# A nanobody against a DUF4333 domain-containing protein

Our target is a DUF4333 domain-containing protein from Kibdelosporangium aridum: MRWVLPLLLLMAACSNSTDGVPTPAPETEEKVLDGRNVEDGVKRILNERYSDNAESVTCPDDQPVKVGHTFTCDVTVSGEQRKVTITVRSEENAEYEVSQPQ

Our starting nanobody, numbered sequentially along the chain, is: QVQLQESGGGLVQPGGSLRLSCAASGSLSGLVEMGWYRQTPGNQRELVATIAIGGSTNYADSLKGRFTISRENAENTVYLQMNSLKPEDTAIYYCKYKLRVNSTASVSYWGQGTQVTVSS

Predicted starting complex, target first:
């Protein structure tokens, strides 16, 4: 009795990527800042850190929680319209920094 | 963990009507808002309509009176009724569900999009 079992070793070689850049998968889930909460937080930060009298703050809603993302809020400080820049610093805790009013 | 299934898109003649539906599956704990957005090639997604969990609605000014958003709580479904359709309404329509995850952040879930084409 001859046992000849051809072992077909199919090496699934990882094919080299073609010269094209892979298309990123569409994002169906996006972590965002609650704009109303950001307005409240900016107001607190302006009053506490910068000793400003922030009367109103208007921020865009649904800004992406991605480190380094920036956006602008409109503020009224001591009766003058100014702008602050918000910079996202942490994705996990949705932390951000607030600039001085300009 | 939330998946959205859009339906109701298609080809329609000017002046016609379509009703888009978006059904959600998965946990909707923290749901605060649902909405519809649309996108044409080379442009950002633009607001069409939103409905808050409490029932308040918001519409893009240019669409007010022609489009109506509504929801079905028992089915976790949001609808967009589109009337008096014009060629400029041609776009991919996306539904969005927004769920609060904590006091500072929410997660938005997007559907895959459904094509609406208005042409003679």
């Amino acid at each position: 009795m001859r046992w000849v079992l051809p072992l077909l070793l199919l090496m699934a070689a990882c094919s080299n990527s073609t010269d094209g850049v892979p298309t990123p998968a569409p994002e169906t889930e996006e972590k965002v800042l609650d704009g109303r909460n950001v307005e409240d937080g900016v107001k607190r930060i302006l009053n506490e850190r910068y000793s400003d009298n922030a009367e109103s703050v208007t921020c865009p809603d649904d800004q992406p929680v991605k480190v380094g993302h920036t956006f602008t809020c409109d503020v009224t400080v001591s009766g003058e319209q100014r702008k602050v820049t918000i910079t996202v610093r942490s994705e996990e805790n949705a932390e951000y920094e607030v600039s001085q009013p300009q | 963990q939330v998946q959205l299934q859009e339906s109701g898109g298609g080809l329609v003649q000017p002046g016609g009507s379509l009703r888009l539906s978006c059904a959600a599956s998965g946990s909707l704990s923290g749901l605060v808002e649902m909405g519809w957005y649309r996108q044409t090639p080379g442009n950002q997604r633009e607001l069409v309509a939103t409905i808050a969990i409490g029932g308040s609605t918001n519409y893009a000014d240019s669409l007010k009176g022609r489009f109506t958003i509504s929801r079905e709580n028992a089915e976790n479904t949001v609808y967009l009724q589109m009337n008096s359709l014009k060629p400029e309404d041609t776009a991919i329509y996306y539904c969005k569900y927004k769920l609060r995850v904590n006091s500072t952040a929410s997660v938005s879930y997007w559907g895959q999009g459904t094509q609406v084409t208005v042409s003679s």

Every structure here is a computer model, and every binding outcome is a prediction drawn from those models rather than a measurement.

## The CDR3 backbone and its neighbours

Let's begin with S108D+Y109L, in the binder's CDR3 loop. Ser108 makes a backbone-to-backbone hydrogen bond with the target's Glu30, and Tyr109 rests against the target's Glu29. The change is predicted to hurt binding, and the model cannot place the binder reliably. An aspartate may be repelled by the acidic surroundings, but with two replacements we can't assign blame. The starting design remains our parent, the best design so far.

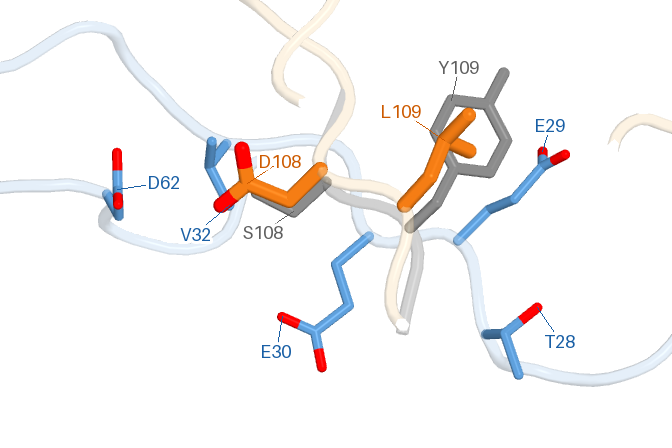
S108D+Y109L near target Thr28, Glu29, Glu30, Val32 and Asp62, with old side chains in gray, new ones in orange and target residues in blue. The close-ups each come from a single predicted structure, whose polar contacts are dashed; some don't hold up in repeat predictions, and the text doesn't count them.

Next is T104A, where the binder's threonine is hydrogen-bonded, backbone to backbone, with target Asp34. What this variant does to predicted binding, relative to the parent, is reduce it. Again we get no trustworthy arrangement of the complex. Alanine can make the same backbone bond, so the contacts don't explain the loss. The parent stays.

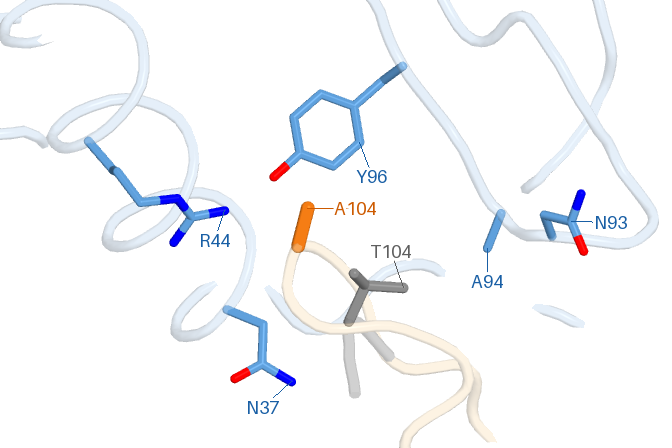
T104A, with target Asn37, Arg44, Asn93, Ala94 and Tyr96.

Now take S108I, at the serine whose backbone pairs with target Glu30. Assessed in the model, this binder far outperforms the parent. Isoleucine keeps the backbone bond and adds side-chain contact with the target's Glu30, Val32 and Asp62, although binder Val107 loses touch with target Lys31. The likely gain is a nonpolar side chain covering surface that serine is too small to reach. Remember that even acidic residues have carbon stems to lean on. This becomes the parent.

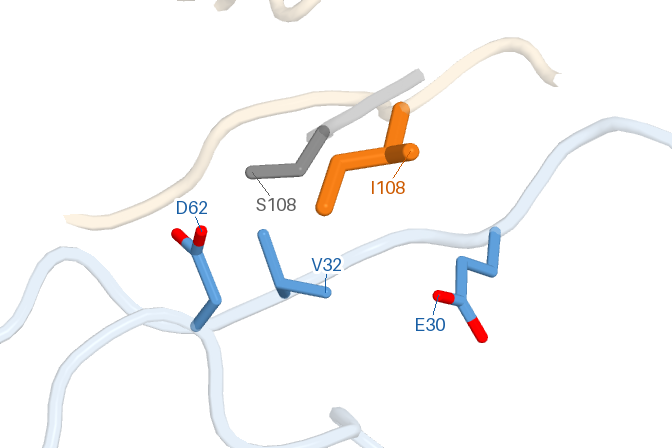
S108I, with target Glu30, Val32 and Asp62.

One position back, we try V107L. The binder's valine lies against target Glu29. I'd call this a predicted loser for binding the target. The nanobody adopts a different pose, with leucine touching the target's Lys31, Val65 and Ala94 instead. Perhaps the longer side chain fits the original arrangement poorly. We keep valine.

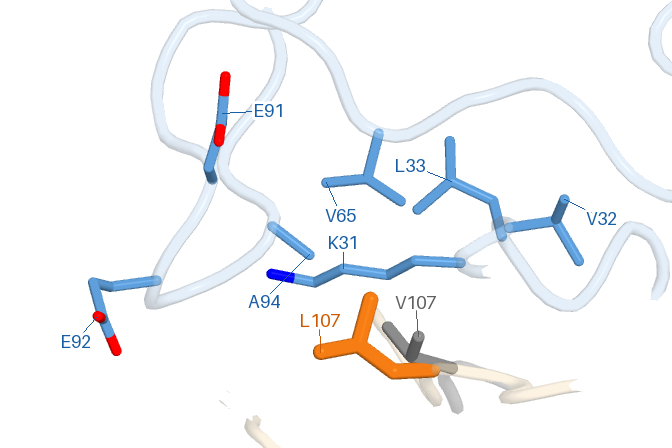
V107L, with the old binder laid onto the new pose and target residues including Lys31, Val65 and Ala94.

The next step is K98G+S103R. Binder Lys98 forms salt bridges with the target's Asp61 and Asp62 and leans against the latter, while Ser103 has a hydrogen bond to target Asn37 involving the backbone. Introduce this pair and what you get is a steep decline in predicted binding, with no dependable pose. Glycine cannot make those salt bridges, which is a plausible cause, though the bulky arginine may contribute. Neither replacement is kept.

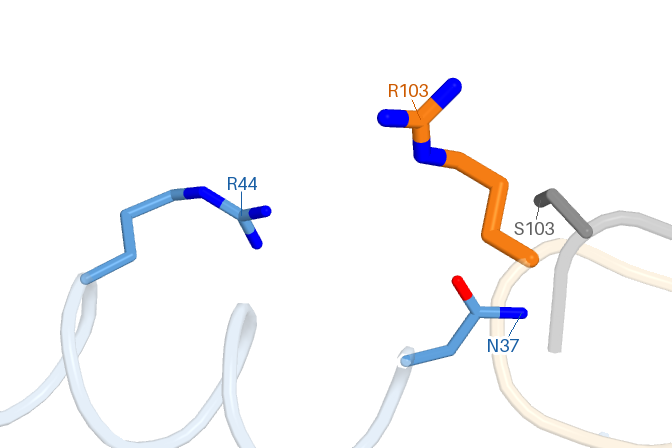
The S103R replacement, with target Asn37 and Arg44.

Now consider T104A+S106N. In this parent, Thr104 pairs its backbone with target Asp34 and also touches Asn37; Ser106 pairs its backbone with target Val32. The change helps predicted binding. The pose shifts, both backbone bonds survive, and position 104 gives up its contact with Asn37.

Notice that T104A fared worse on its own, in the starting design. Here it has both Ile108 and Asn106 for company, so context seems to matter, but the contacts offer no clear reason for the gain. We carry both replacements forward.

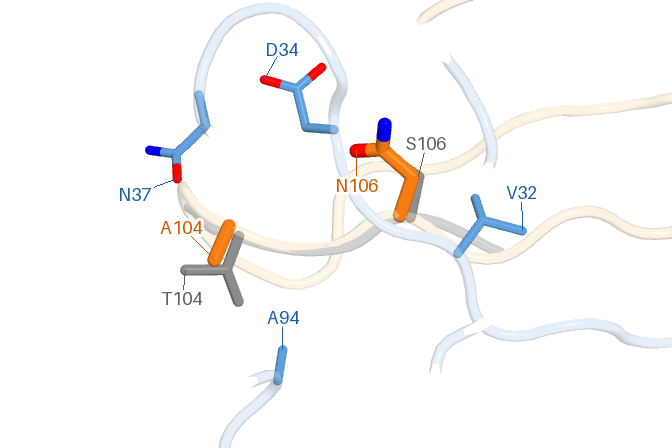
T104A+S106N, with target Val32, Asp34, Asn37 and Ala94.

With V107A we return to the valine that sits against target Glu29. What the smaller residue does to computed binding is weaken it. Alanine still touches Glu29, but presumably covers less of it. Since leucine also fell short, I infer that this position prefers something of valine's size and branched shape. Val107 stays.

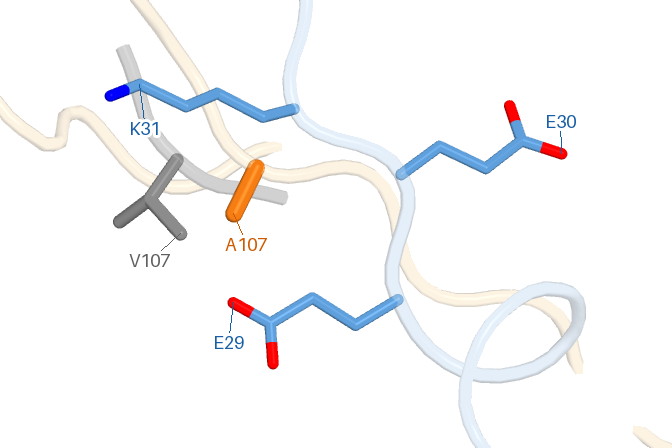
V107A, with target Glu29, Glu30 and Lys31.

## Around the target's Asp61, Asp62 and Lys31

Here is K98M, at the binder lysine that bridges to the target's Asp61 and Asp62. In the prediction, this binder underperforms the parent. The pose shifts, the bridges vanish, and methionine only grazes target Asp34. This is a useful comparison, because methionine is long and flexible like lysine but uncharged. It suggests that the positive charge is what counts here, and it fits the earlier result with glycine. We keep lysine.

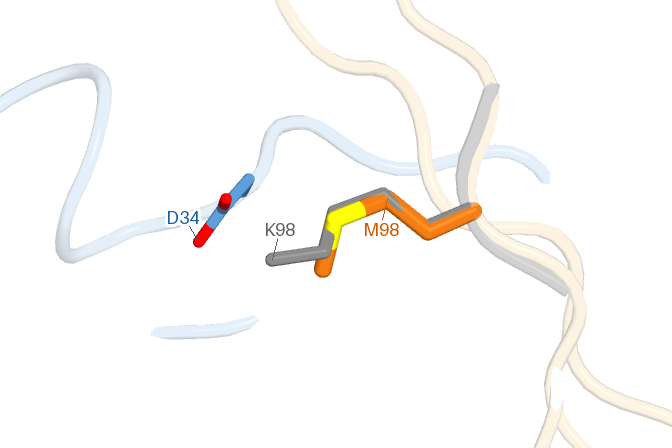
K98M, with the old binder laid onto the new pose and target Asp34 shown.

On to A105V, where the binder's alanine touches target Lys31. I'd call this one a winner for predicted binding. Valine touches the same lysine, so no new partner accounts for the result. It may cover more of the lysine's carbon chain, and side chains branched close to the backbone tend to favor the extended shape that backbone pairing needs. Val105 joins the parent.

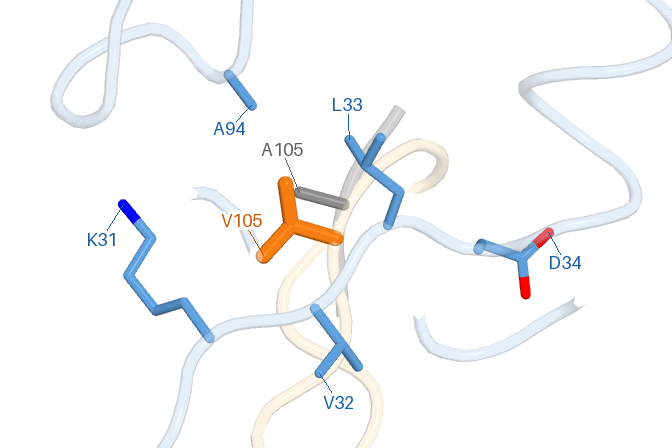
A105V, with target Lys31, Val32, Leu33, Asp34 and Ala94.

What about I108K? The binder's isoleucine holds the backbone bond to target Glu30 and nestles against Val32 and Asp62. Put lysine there and what you get is a decline in modelled binding. Yet it retains all those contacts, lies along Glu30, and forms salt bridges with both Glu30 and Asp62.

Why might that not pay? Charged groups must shed water to pair up, and a flexible lysine probably covers Val32 less snugly than isoleucine does. Extra salt bridges don't guarantee a better design. Ile108 remains.

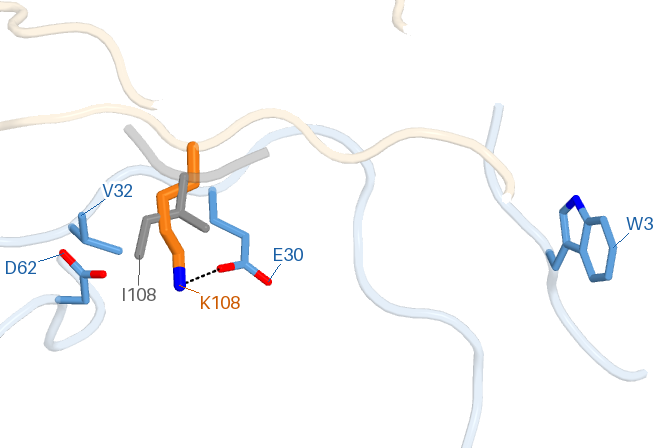
I108K, with target Trp3, Glu30, Val32 and Asp62.

## Along the target from Glu29 to Asn37

Our next replacement is A104M, at the alanine whose backbone bonds to target Asp34. The change is neutral for predicted binding. Methionine preserves that bond and reaches target Asn37. Apparently there is room for a longer side chain, but little reward for it, so the parent keeps alanine.

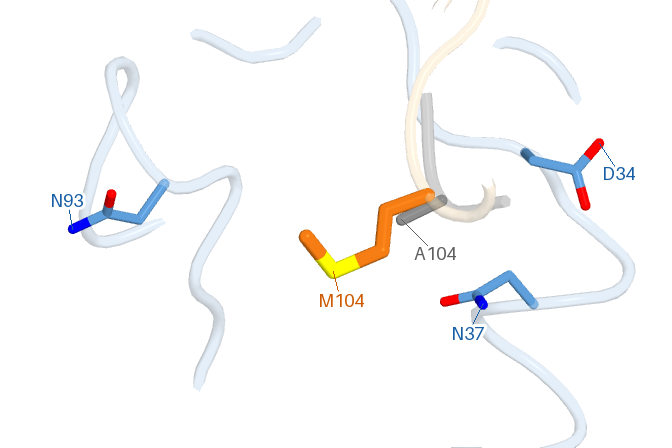
A104M, with target Asp34, Asn37 and Asn93.

Farther along the binder comes Y109P, at the tyrosine resting on target Glu29. Its effect on predicted binding, relative to the parent, is to reduce it. Proline still contacts Glu29, but the pose shifts. It offers less surface and constrains the backbone, which may disturb the pairing that binder residues 108 and 110 make on either side. We stay with tyrosine.

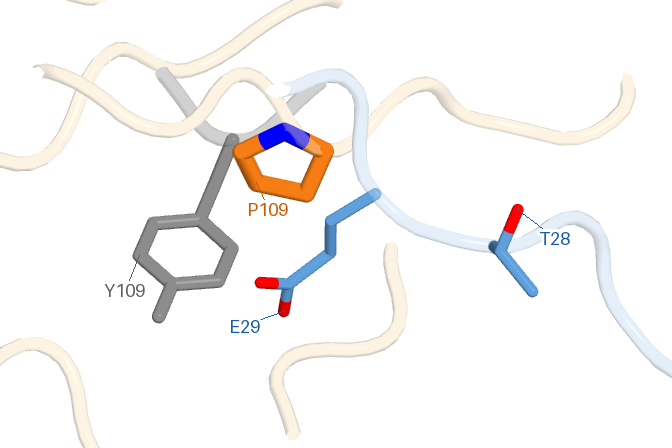
Y109P, with target Thr28 and Glu29.

Now we combine V105H+Y109K. Binder Val105 lies against target Lys31, and Tyr109 against target Glu29. Assessed computationally, this binder falls far below the parent. Both contacts persist, and the new lysine even makes a salt bridge to Glu29. More polar residues may serve these packing positions poorly, but we can't separate their effects. Once more, a new charge pair fails to ensure a gain, and we discard both replacements.

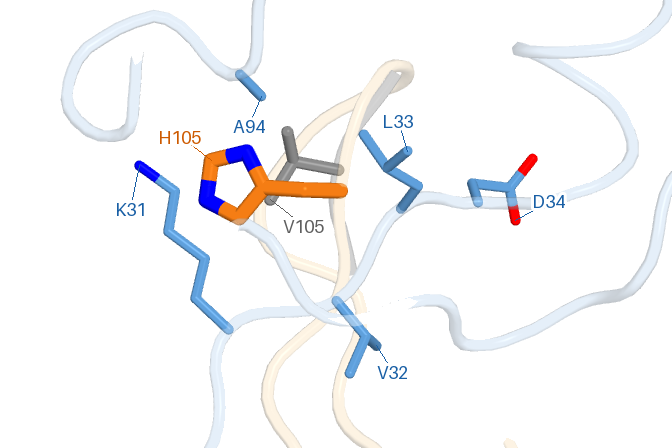
The V105H replacement, with target Lys31, Val32, Leu33, Asp34 and Ala94.

Then there is N106S+I108L. In the parent, Asn106 pairs its backbone with target Val32 and also hydrogen-bonds to Asp34; Ile108 pairs with target Glu30 and touches Val32 and Asp62. I'd call the combination neutral for predicted binding.

Serine keeps the backbone bond but loses the one to Asp34, while leucine reproduces isoleucine's contacts. Elsewhere, binder Lys98 settles against target Asp62, and Trp110, in the nanobody framework, gains a hydrogen bond to target Glu30. Gains and losses may cancel, but leucine looks tolerable and asparagine not indispensable. The parent is unchanged.

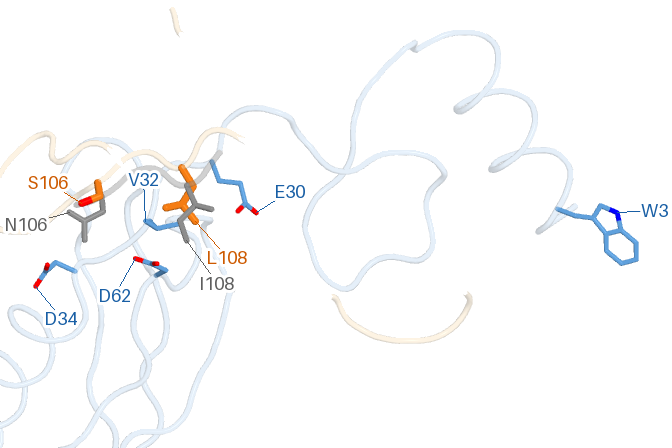
N106S+I108L, with target Trp3, Glu30, Val32, Asp34 and Asp62.

Let's look at A104Q+Y109F. The alanine supplies a backbone bond to target Asp34, and the tyrosine covers target Glu29. Introduce these and you get no real shift in expected binding. Glutamine keeps the bond and touches target Asn37, much as methionine did. Phenylalanine stays on Glu29, suggesting that the ring matters more than tyrosine's hydroxyl, provided the two replacements aren't masking each other. We adopt neither.

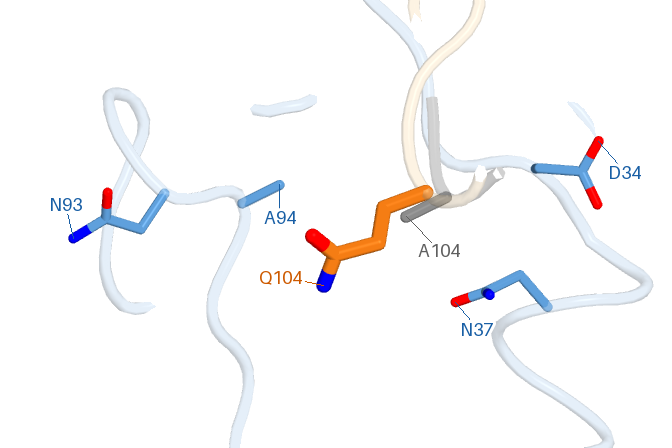
The A104Q replacement, with target Asp34, Asn37, Asn93 and Ala94.

Next comes V105L, at the binder valine beside target Lys31. This change leaves predicted binding about where it was. The pose shifts, and leucine contacts target Ala94 in place of Lys31. It seems to trade one patch for a comparable one. Because leucine matches valine, nonpolar bulk looks a better explanation for the earlier gain over alanine than branching near the backbone. We keep Val105.

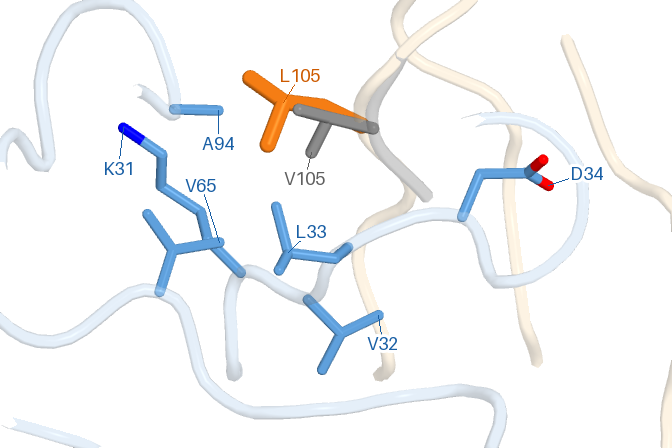
V105L, with target residues including Lys31, Val65 and Ala94.

Now try I108Y, at the isoleucine that bonds to the backbone of target Glu30 and sits against Val32 and Asp62. What this variant does to modelled binding is lower it. Tyrosine keeps those contacts and adds a hydrogen bond to Asp62, but binder Lys96 loses its salt bridge to that same aspartate. The large ring may crowd out an existing partner, so always check the neighbours of a new bond. Isoleucine stays.

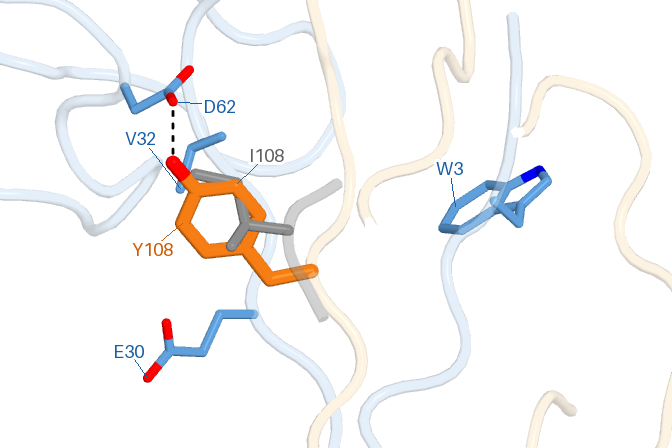
I108Y, with target Trp3, Glu30, Val32 and Asp62.

## The interface as a whole

The best design overall carries T104A+A105V+S106N+S108I and is predicted to bind far better than the start, with a confidently modelled interface.

Its sequence is: QVQLQESGGGLVQPGGSLRLSCAASGSLSGLVEMGWYRQTPGNQRELVATIAIGGSTNYADSLKGRFTISRENAENTVYLQMNSLKPEDTAIYYCKYKLRVNSAVNVIYWGQGTQVTVSS

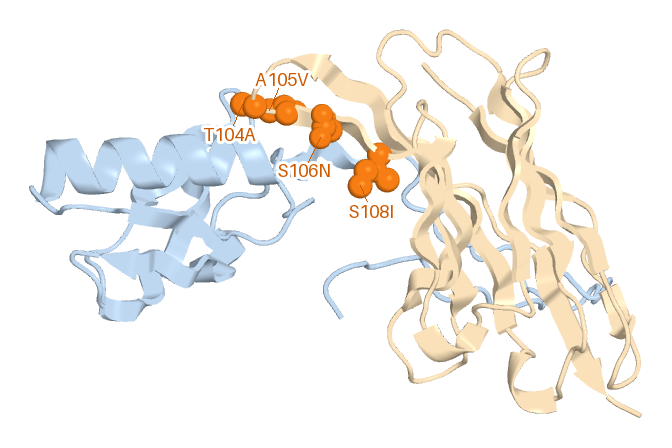
The final complex, with the target in pale blue, the binder in pale orange and side chains that differ from the start as orange spheres.

So what do the predictions favor against this target? First, an extended stretch of binder running alongside the target's strand, with the backbones of residues 104, 106, 108 and 110 bonded to target Asp34, Val32, Glu30 and Thr28, respectively. Binder Ser103 and Gln1 add hydrogen bonds to target Asn37 and Glu29.

Second, they favor nonpolar side chains along that stretch. Position 108 gives the clearest gain, with isoleucine, or probably leucine, against the target's Val32 and Asp62. Position 105 prefers valine or leucine to alanine. Over target Glu29, position 107 does best with valine, and 109 appears to want an aromatic ring. In the improved design, position 104 accepts short or long side chains, and 106 seems to allow asparagine or serine.

Third, they favor keeping positive charge opposite the target's aspartates. Binder Lys98 meets Asp61 and Asp62, and replacing it costs predicted binding. Lys96 meets Asp62 and Arg100 meets Asp34, though neither is tested directly.

The predictions argue against neutralizing Lys98, resizing Val107, or putting proline at 109 or tyrosine at 108. Be wary, too, of swapping nonpolar packing for charge: however acidic this surface looks, the variants that add a lysine along the strand form their salt bridges and are still predicted to bind worse.